# Editing a minibinder against a Rhodobacterales membrane protein

A phenylalanine lies on a strand of the target, near two isoleucines and a loop rich in acidic residues and proline. The target is an integral membrane protein from Rhodobacterales, possibly just one domain of it, and the 76-residue minibinder faces this site with two helices.

Target sequence: MRLALTLCLMLTTPAVAQETFSGAEFDARVSGKTLYFERAGRAFGAEQYFPDKRVIWAFEDGQCQRGIWFENANSDICFIYDESPEPICWDFFKQPGGGVSARAKGADPLNDLFAVHEDEAPLACEAPDLGV

Starting binder: MDDQDQDQDQAALAKAIDKAVEIYASIMRYLRKKLKKAKKSGNKKAVKKLKKIMKMVRMIFRMIMMFMSNQAKKQQ

Here is the predicted structure of the unmutated complex.
């Protein structure tokens, strides 16, 4: 009886929740900046953030898509790009030293994006392909 | 009044944003289907009209989202 109770108490560990950005915190953290993301240690893409919540995402091949971000009712940070009407929602995590990482809702943590560099430069997207 | 009233207002705004996104996504899915059909049938006049409508719907949606974002800032 006492041994079984002690075992149950030893199995109860507090969950360590990783702190996420709210929409207001995210806006303050990223507005006016370009963040460069890696996945599994490899360059994945970059996103430029504007004060009015517009975004430009650059794929690794230099192609860009434009959109907006917003906070949904579940406090997720969500993006809608012009190329697709479906929102893509994320948890954005506060990392040590003011760092930023992101996990798509329902995704494996192994696919987390990490902001490894940031600047205030606009993305060097390819010019529109006028020869198409 | 108190923090509960402010939390209720922010929750109502977040629900309004979610609804606007749902409506926008539904409209754009419908218009994309019609655009695909118009392209398949070679109806260039319909293609041009649908692209113009989709651009206008997107512009209206962005203005609504910007307005709601400004309302959230005023409540802070």

All structures and outcomes here are model predictions, unverified by experiment. Each candidate is built from and compared with the parent, the best design so far. Edited residues always belong to the binder.

## Y24N + M28R

On the first helix, Tyr24 packs against target Ile80 and Met28 against target Pro85. The candidate ranks worse. Arg28 keeps the proline contact and hydrogen-bonds to the target's Asp82 backbone, but Asn24 only grazes the surface. Losing the aromatic ring may cost more than the new bond returns.

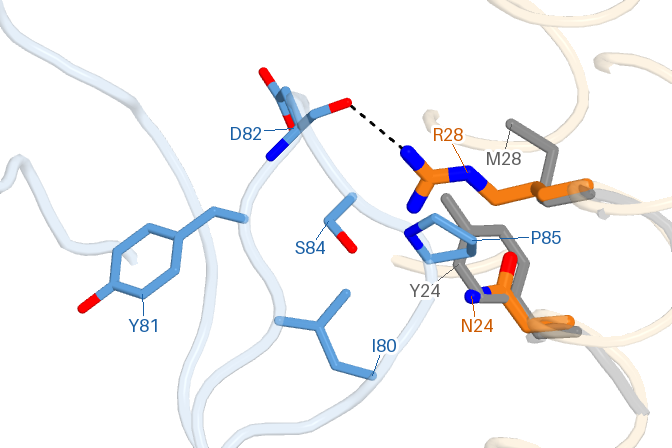
Y24N and M28R near target Ile80, Asp82 and Pro85, with old side chains gray, new ones orange and target residues blue. These views use one predicted model apiece and draw its polar contacts as dashes; the text follows the consensus of the predictions, so the two can differ.

## V21L + R29Q

Val21 sits against target Phe70, Ile80 and Pro87, while Arg29 forms a salt bridge with target Glu86. This pair gives a far poorer predicted binder, with no reliable placement on the target. Leucine may crowd the valine's space, and neutral glutamine cannot form the salt bridge.

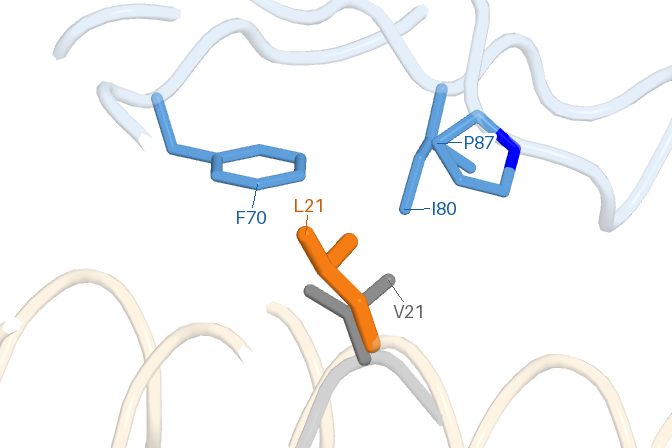
V21L, overlaid on the parent's pose, near target Phe70, Ile80 and Pro87.

## R29F + R32N

Arg29 pairs with target Glu86, and Arg32 rests on target Pro85 while hydrogen-bonding to the backbone of Asp82 and Glu83. The candidate ranks far worse, and its position is uncertain. Removing two positive charges beside an acidic loop is a plausible cause.

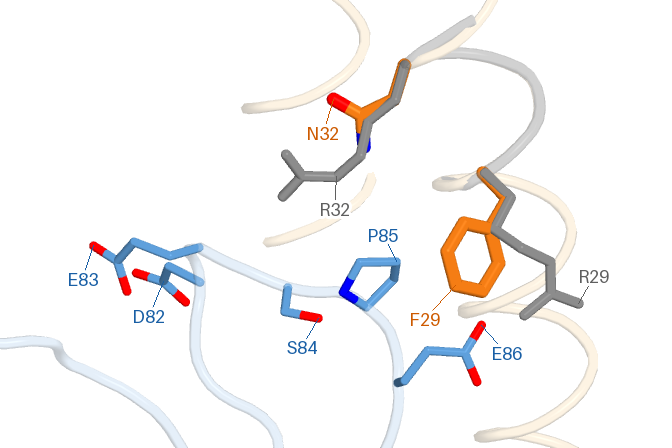
R29F and R32N, overlaid on the parent's pose, along the target loop from Asp82 to Glu86.

## M28Y + Q76I

Met28 lies on target Pro85, and the binder's last residue, Gln76, brushes target Ala24. The ranking is essentially unchanged, so the parent stays. Both replacements make much the same contacts as before, though binder Arg32 loses its bond to the target's Glu83 backbone.

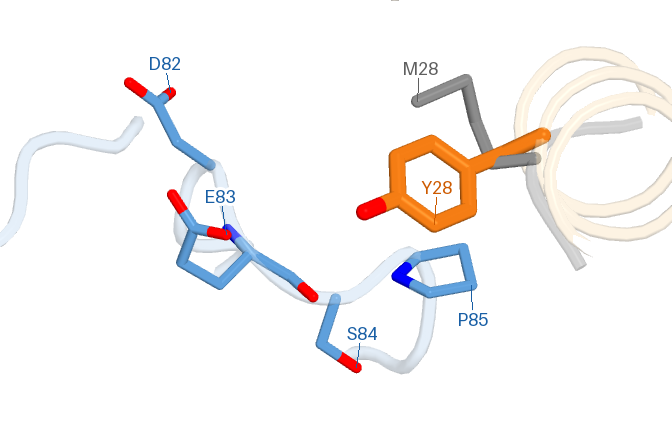
M28Y beside target Asp82, Glu83, Ser84 and Pro85.

## F61V + K73H

On the second helix, Phe61 covers target Ile68 and Ile80, and Lys73 sits near the like charge of target Lys53. The result is a far poorer predicted binder that the model cannot dock convincingly. Valine is probably too small to replace the ring, although histidine may share the blame.

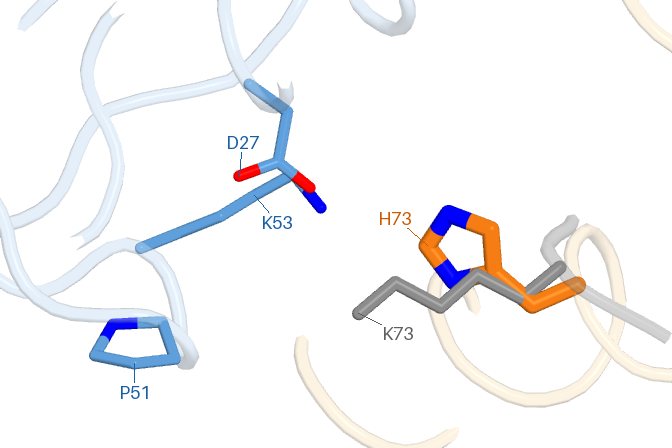
K73H, overlaid on the parent's pose, near target Asp27, Pro51 and Lys53.

## A14D + V21Q

Ala14 touches target Ala73, and Val21 meets target Phe70, Ile80 and Pro87. With both changed, the design ranks far worse and has no dependable binding geometry. Polar groups are costly to bury without partners, which could apply at either position.

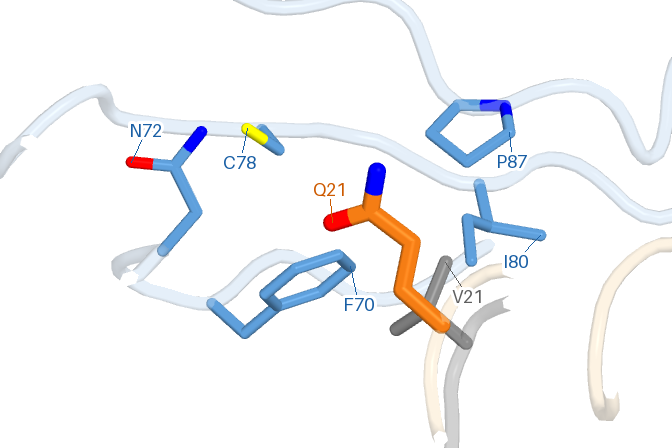
V21Q near target Phe70, Ile80 and Pro87.

## I17L + R32S

Ile17 packs against target Phe70, while Arg32 reaches the target's acidic loop and Pro85. This candidate is a poorer predicted binder. Leu17 still meets Phe70, but Ser32 makes no lasting contact, suggesting that position 32 needs more reach.

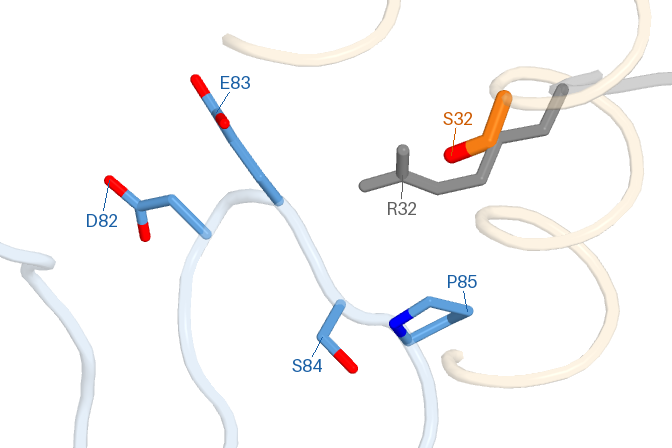
R32S beside target Asp82, Glu83, Ser84 and Pro85.

## V21I + R29M

Val21 contacts target Phe70, Ile80 and Pro87, and Arg29 offsets the charge of target Glu86. The candidate ranks far worse, and no trustworthy complex emerges. Isoleucine adds only one carbon, so either the space is very tight or the missing salt bridge matters; the pair cannot separate these explanations.

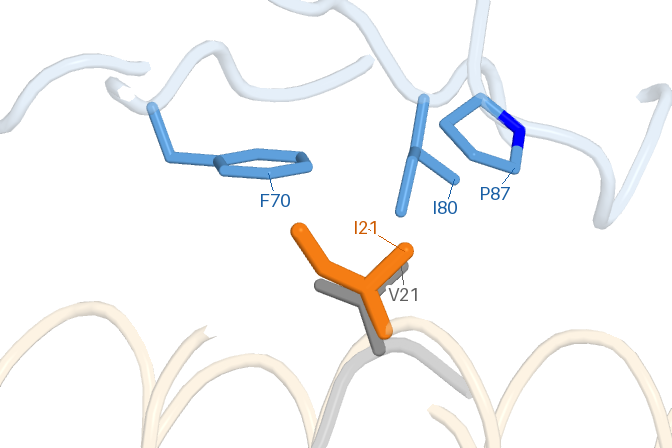
V21I, overlaid on the parent's pose, near target Phe70, Ile80 and Pro87.

## R58P + F61W

Arg58 forms a salt bridge with target Asp82, and Phe61 spans target Ile68 and Ile80. Predicted binding is far poorer, with the binder's placement unresolved. Proline removes the charge and tends to disrupt helices, while tryptophan may be too bulky.

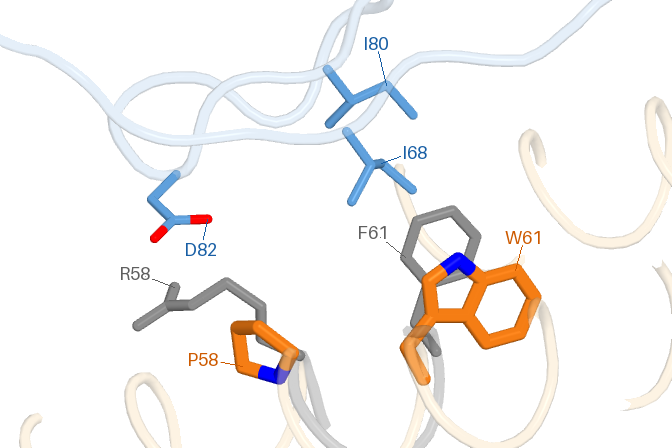
R58P and F61W, overlaid on the parent's pose, near target Ile68, Ile80 and Asp82.

## K15L + M65Q

Lys15 lies at the fringe, just reaching target Ala73, whereas Met65 packs against target Ile68 and Phe70. The design ranks far worse and finds no convincing fit. Glutamine is the likelier culprit, since it brings a polar amide to a hydrophobic patch.

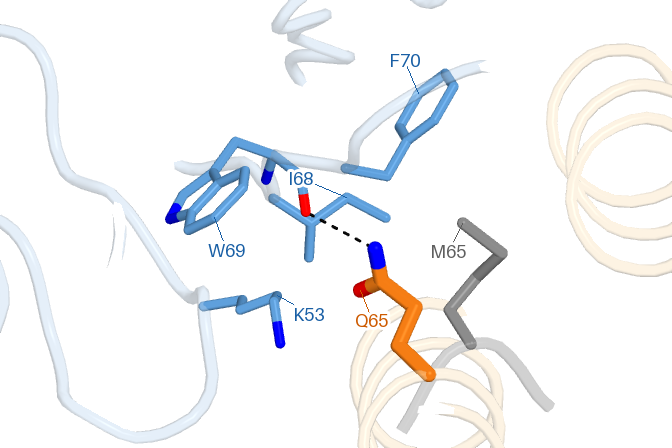
M65Q near target Lys53, Ile68, Trp69 and Phe70.

## A14L + M28K

Ala14 touches only target Ala73, and Met28 only target Pro85. The candidate is a far better predicted binder and becomes the parent. Leu14 extends the packing to target Glu71. Lys28 stays on Pro85 and hydrogen-bonds to the backbone of target Tyr81 and Ser84.

Lysine plausibly suits this loop because its carbon chain can lie on proline while its amine reaches backbone carbonyls. Arginine offered similar chemistry earlier, but came with Y24N. Neither of the present edits can take sole credit.

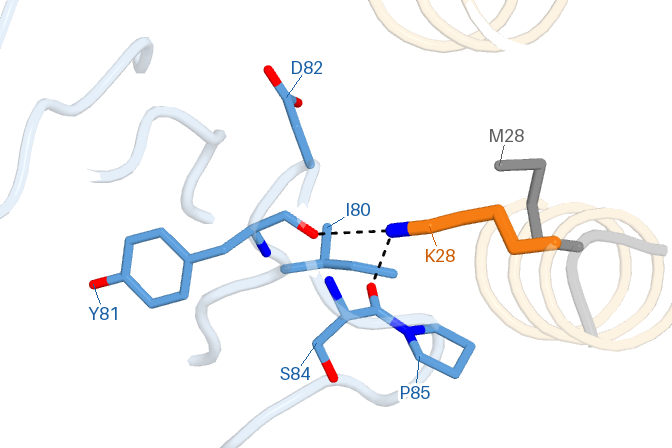
M28K near target Tyr81, Ser84 and Pro85.

## V21Y + S69W

Val21 now contacts target Phe70 and Pro87, and Ser69 touches and hydrogen-bonds to target Lys53. Against the new parent, the candidate ranks far worse and cannot be placed with confidence. Two large rings replacing small side chains probably overfill the interface.

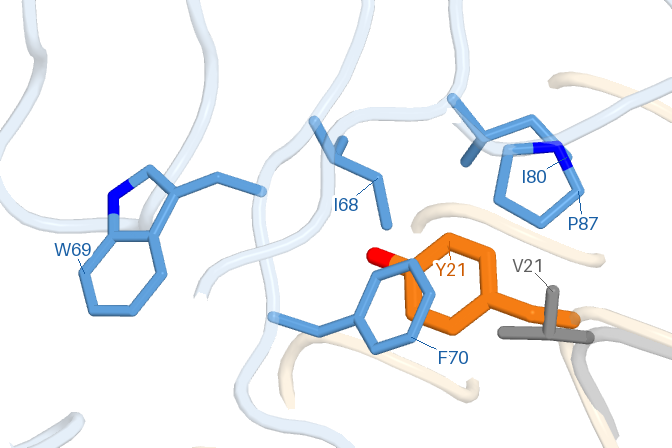
V21Y, overlaid on the parent's pose, near target Phe70, Ile80 and Pro87.

## L14I + R32Q

Leu14 packs against target Glu71 and Ala73; Arg32 lies on target Pro85 and bonds to the Glu83 backbone. A poorer predicted binder results. Gln32 preserves both contacts, though without the charge, while Ile14 loses Glu71. Leucine's shape may therefore fit this edge better.

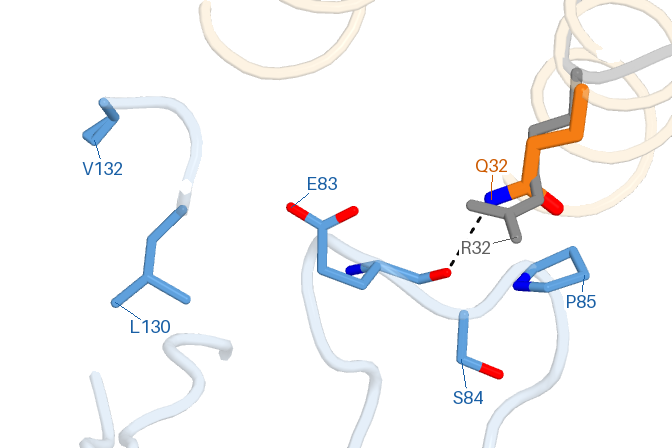
R32Q near target Glu83, Ser84 and Pro85.

## R32M + K73E

Arg32 contacts target Glu83 and Pro85. Lys73 forms a salt bridge with target Asp27 but remains close to target Lys53. The candidate ranks better, and both edits are carried forward.

Glu73 reverses the electrostatics, pairing with Lys53 while approaching the like charge of Asp27, and also packs against target Ala24. Met32 keeps only the Pro85 contact. The Lys53 pairing may be the more useful one, and nonpolar packing appears sufficient at position 32 in this setting.

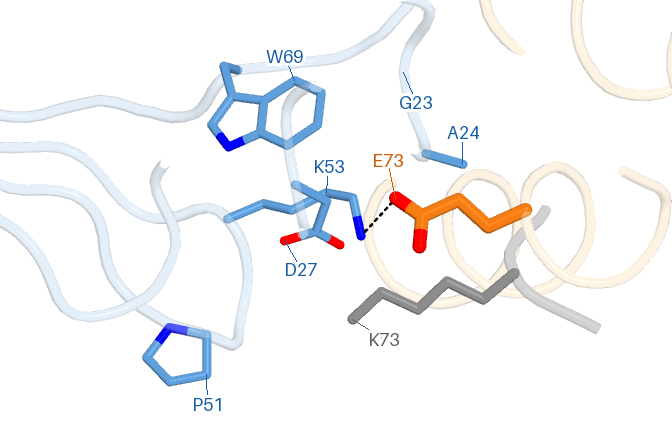
K73E near target Ala24, Asp27 and Lys53.

## R58Q + E73I

Arg58 and Glu73 form salt bridges with target Asp82 and Lys53, respectively. Replacing them yields a poorer predicted binder. Gln58 still hydrogen-bonds to Asp82, and Ile73 packs against target Ala24, Asp27 and Lys53. With both side chains still in contact, the lost charge pairing is the likely cause.

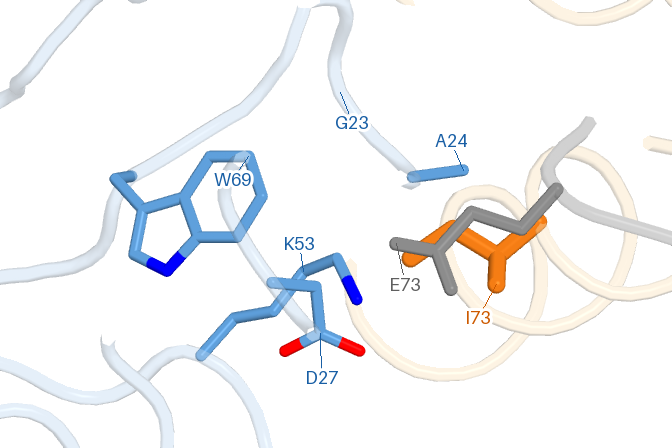
E73I near target Ala24, Asp27 and Lys53.

## R62Y + M65I

Arg62 touches target Ile68 and forms a salt bridge with target Asp82; Met65 contacts target Ile68 and Phe70. This design ranks better and takes over as parent.

Tyr62 lies against target Arg54, Gly67 and Ile68 while hydrogen-bonding to Asp82. Ile65 retains only Ile68, but binder Met66 gains contacts with target Arg54 and Ile68. Broader packing across the strands probably outweighs the lost salt bridge.

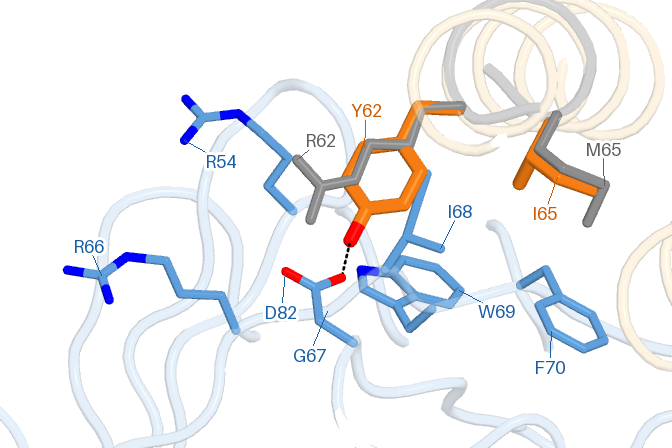
R62Y and M65I near target Arg54, Gly67, Ile68, Phe70 and Asp82.

## K28M + Y62H

Lys28 bonds to the backbone of target Tyr81, Asp82 and Ser84, and Tyr62 links the target's strands to Asp82. The candidate ranks about level with the parent, which is retained.

Met28 keeps only target Pro85. His62 packs against target Arg54 and Ile68 and bonds to the Asp52 backbone. New contacts elsewhere, including binder Val21 with target Ile80, may compensate. Lysine's hydrogen bonds thus appear dispensable here, which cautions against crediting them alone for the earlier gain.

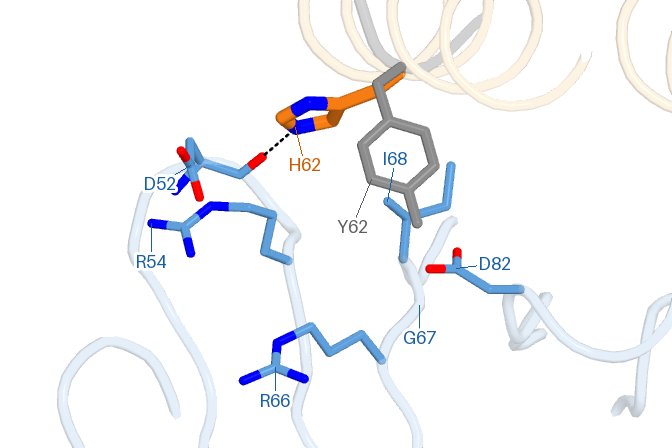
Y62H near target Asp52, Arg54, Ile68 and Asp82.

## I17M + R29N

Ile17 meets target Phe70, while Arg29 lies on target Pro85 and pairs with Glu86. The candidate ranks worse. Met17 keeps its contact, but Asn29 hardly reaches the proline and loses the salt bridge. This fits the earlier replacements of Arg29, although each had a companion edit.

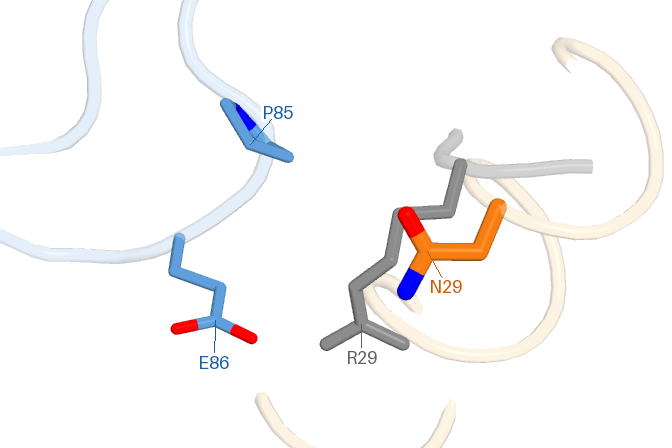
R29N beside target Pro85 and Glu86.

## The final design

The best design carries A14L + M28K + R32M + R62Y + M65I + K73E. It is a far better predicted binder than the start, with a confidently modelled interface.

Final binder: MDDQDQDQDQAALLKAIDKAVEIYASIKRYLMKKLKKAKKSGNKKAVKKLKKIMKMVRMIFYMIIMFMSNQAEKQQ

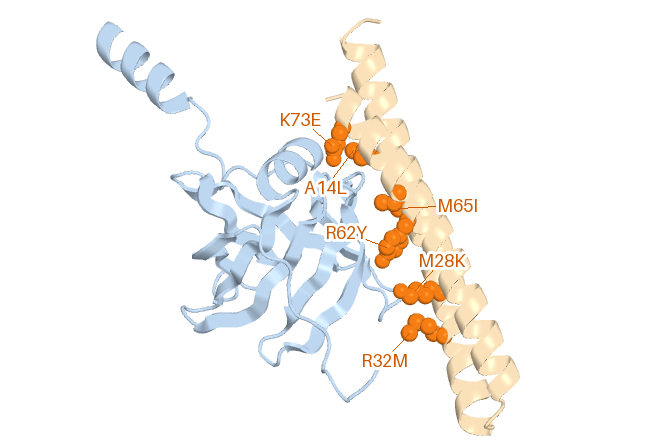
The final complex, with the target pale blue, the binder pale orange and side chains that differ from the start as orange spheres.

## What this target wants

The predictions favor hydrophobic cover for target Ile68, Phe70 and Ile80, supplied by binder Ile17, Val21, Tyr24, Phe61 and Ile65. Leu14 extends that cover toward target Glu71 and Ala73, and a ring at binder position 62 suits the surface near target Arg54.

Along the acidic loop, they favor long side chains at binder positions 28 and 32 that can lie on target Pro85, such as lysine and methionine. Three salt bridges complete the interface: binder Arg29 to target Glu86, Arg58 to target Asp82, and Glu73 to target Lys53.

Because every edit came paired, individual preferences remain inferences. The predictions argue against enlarging binder Val21, resizing Phe61, putting small polar residues at 24 or 32, placing an amide at 21 or 65, introducing proline into the second helix, and neutralizing the residues that form those salt bridges.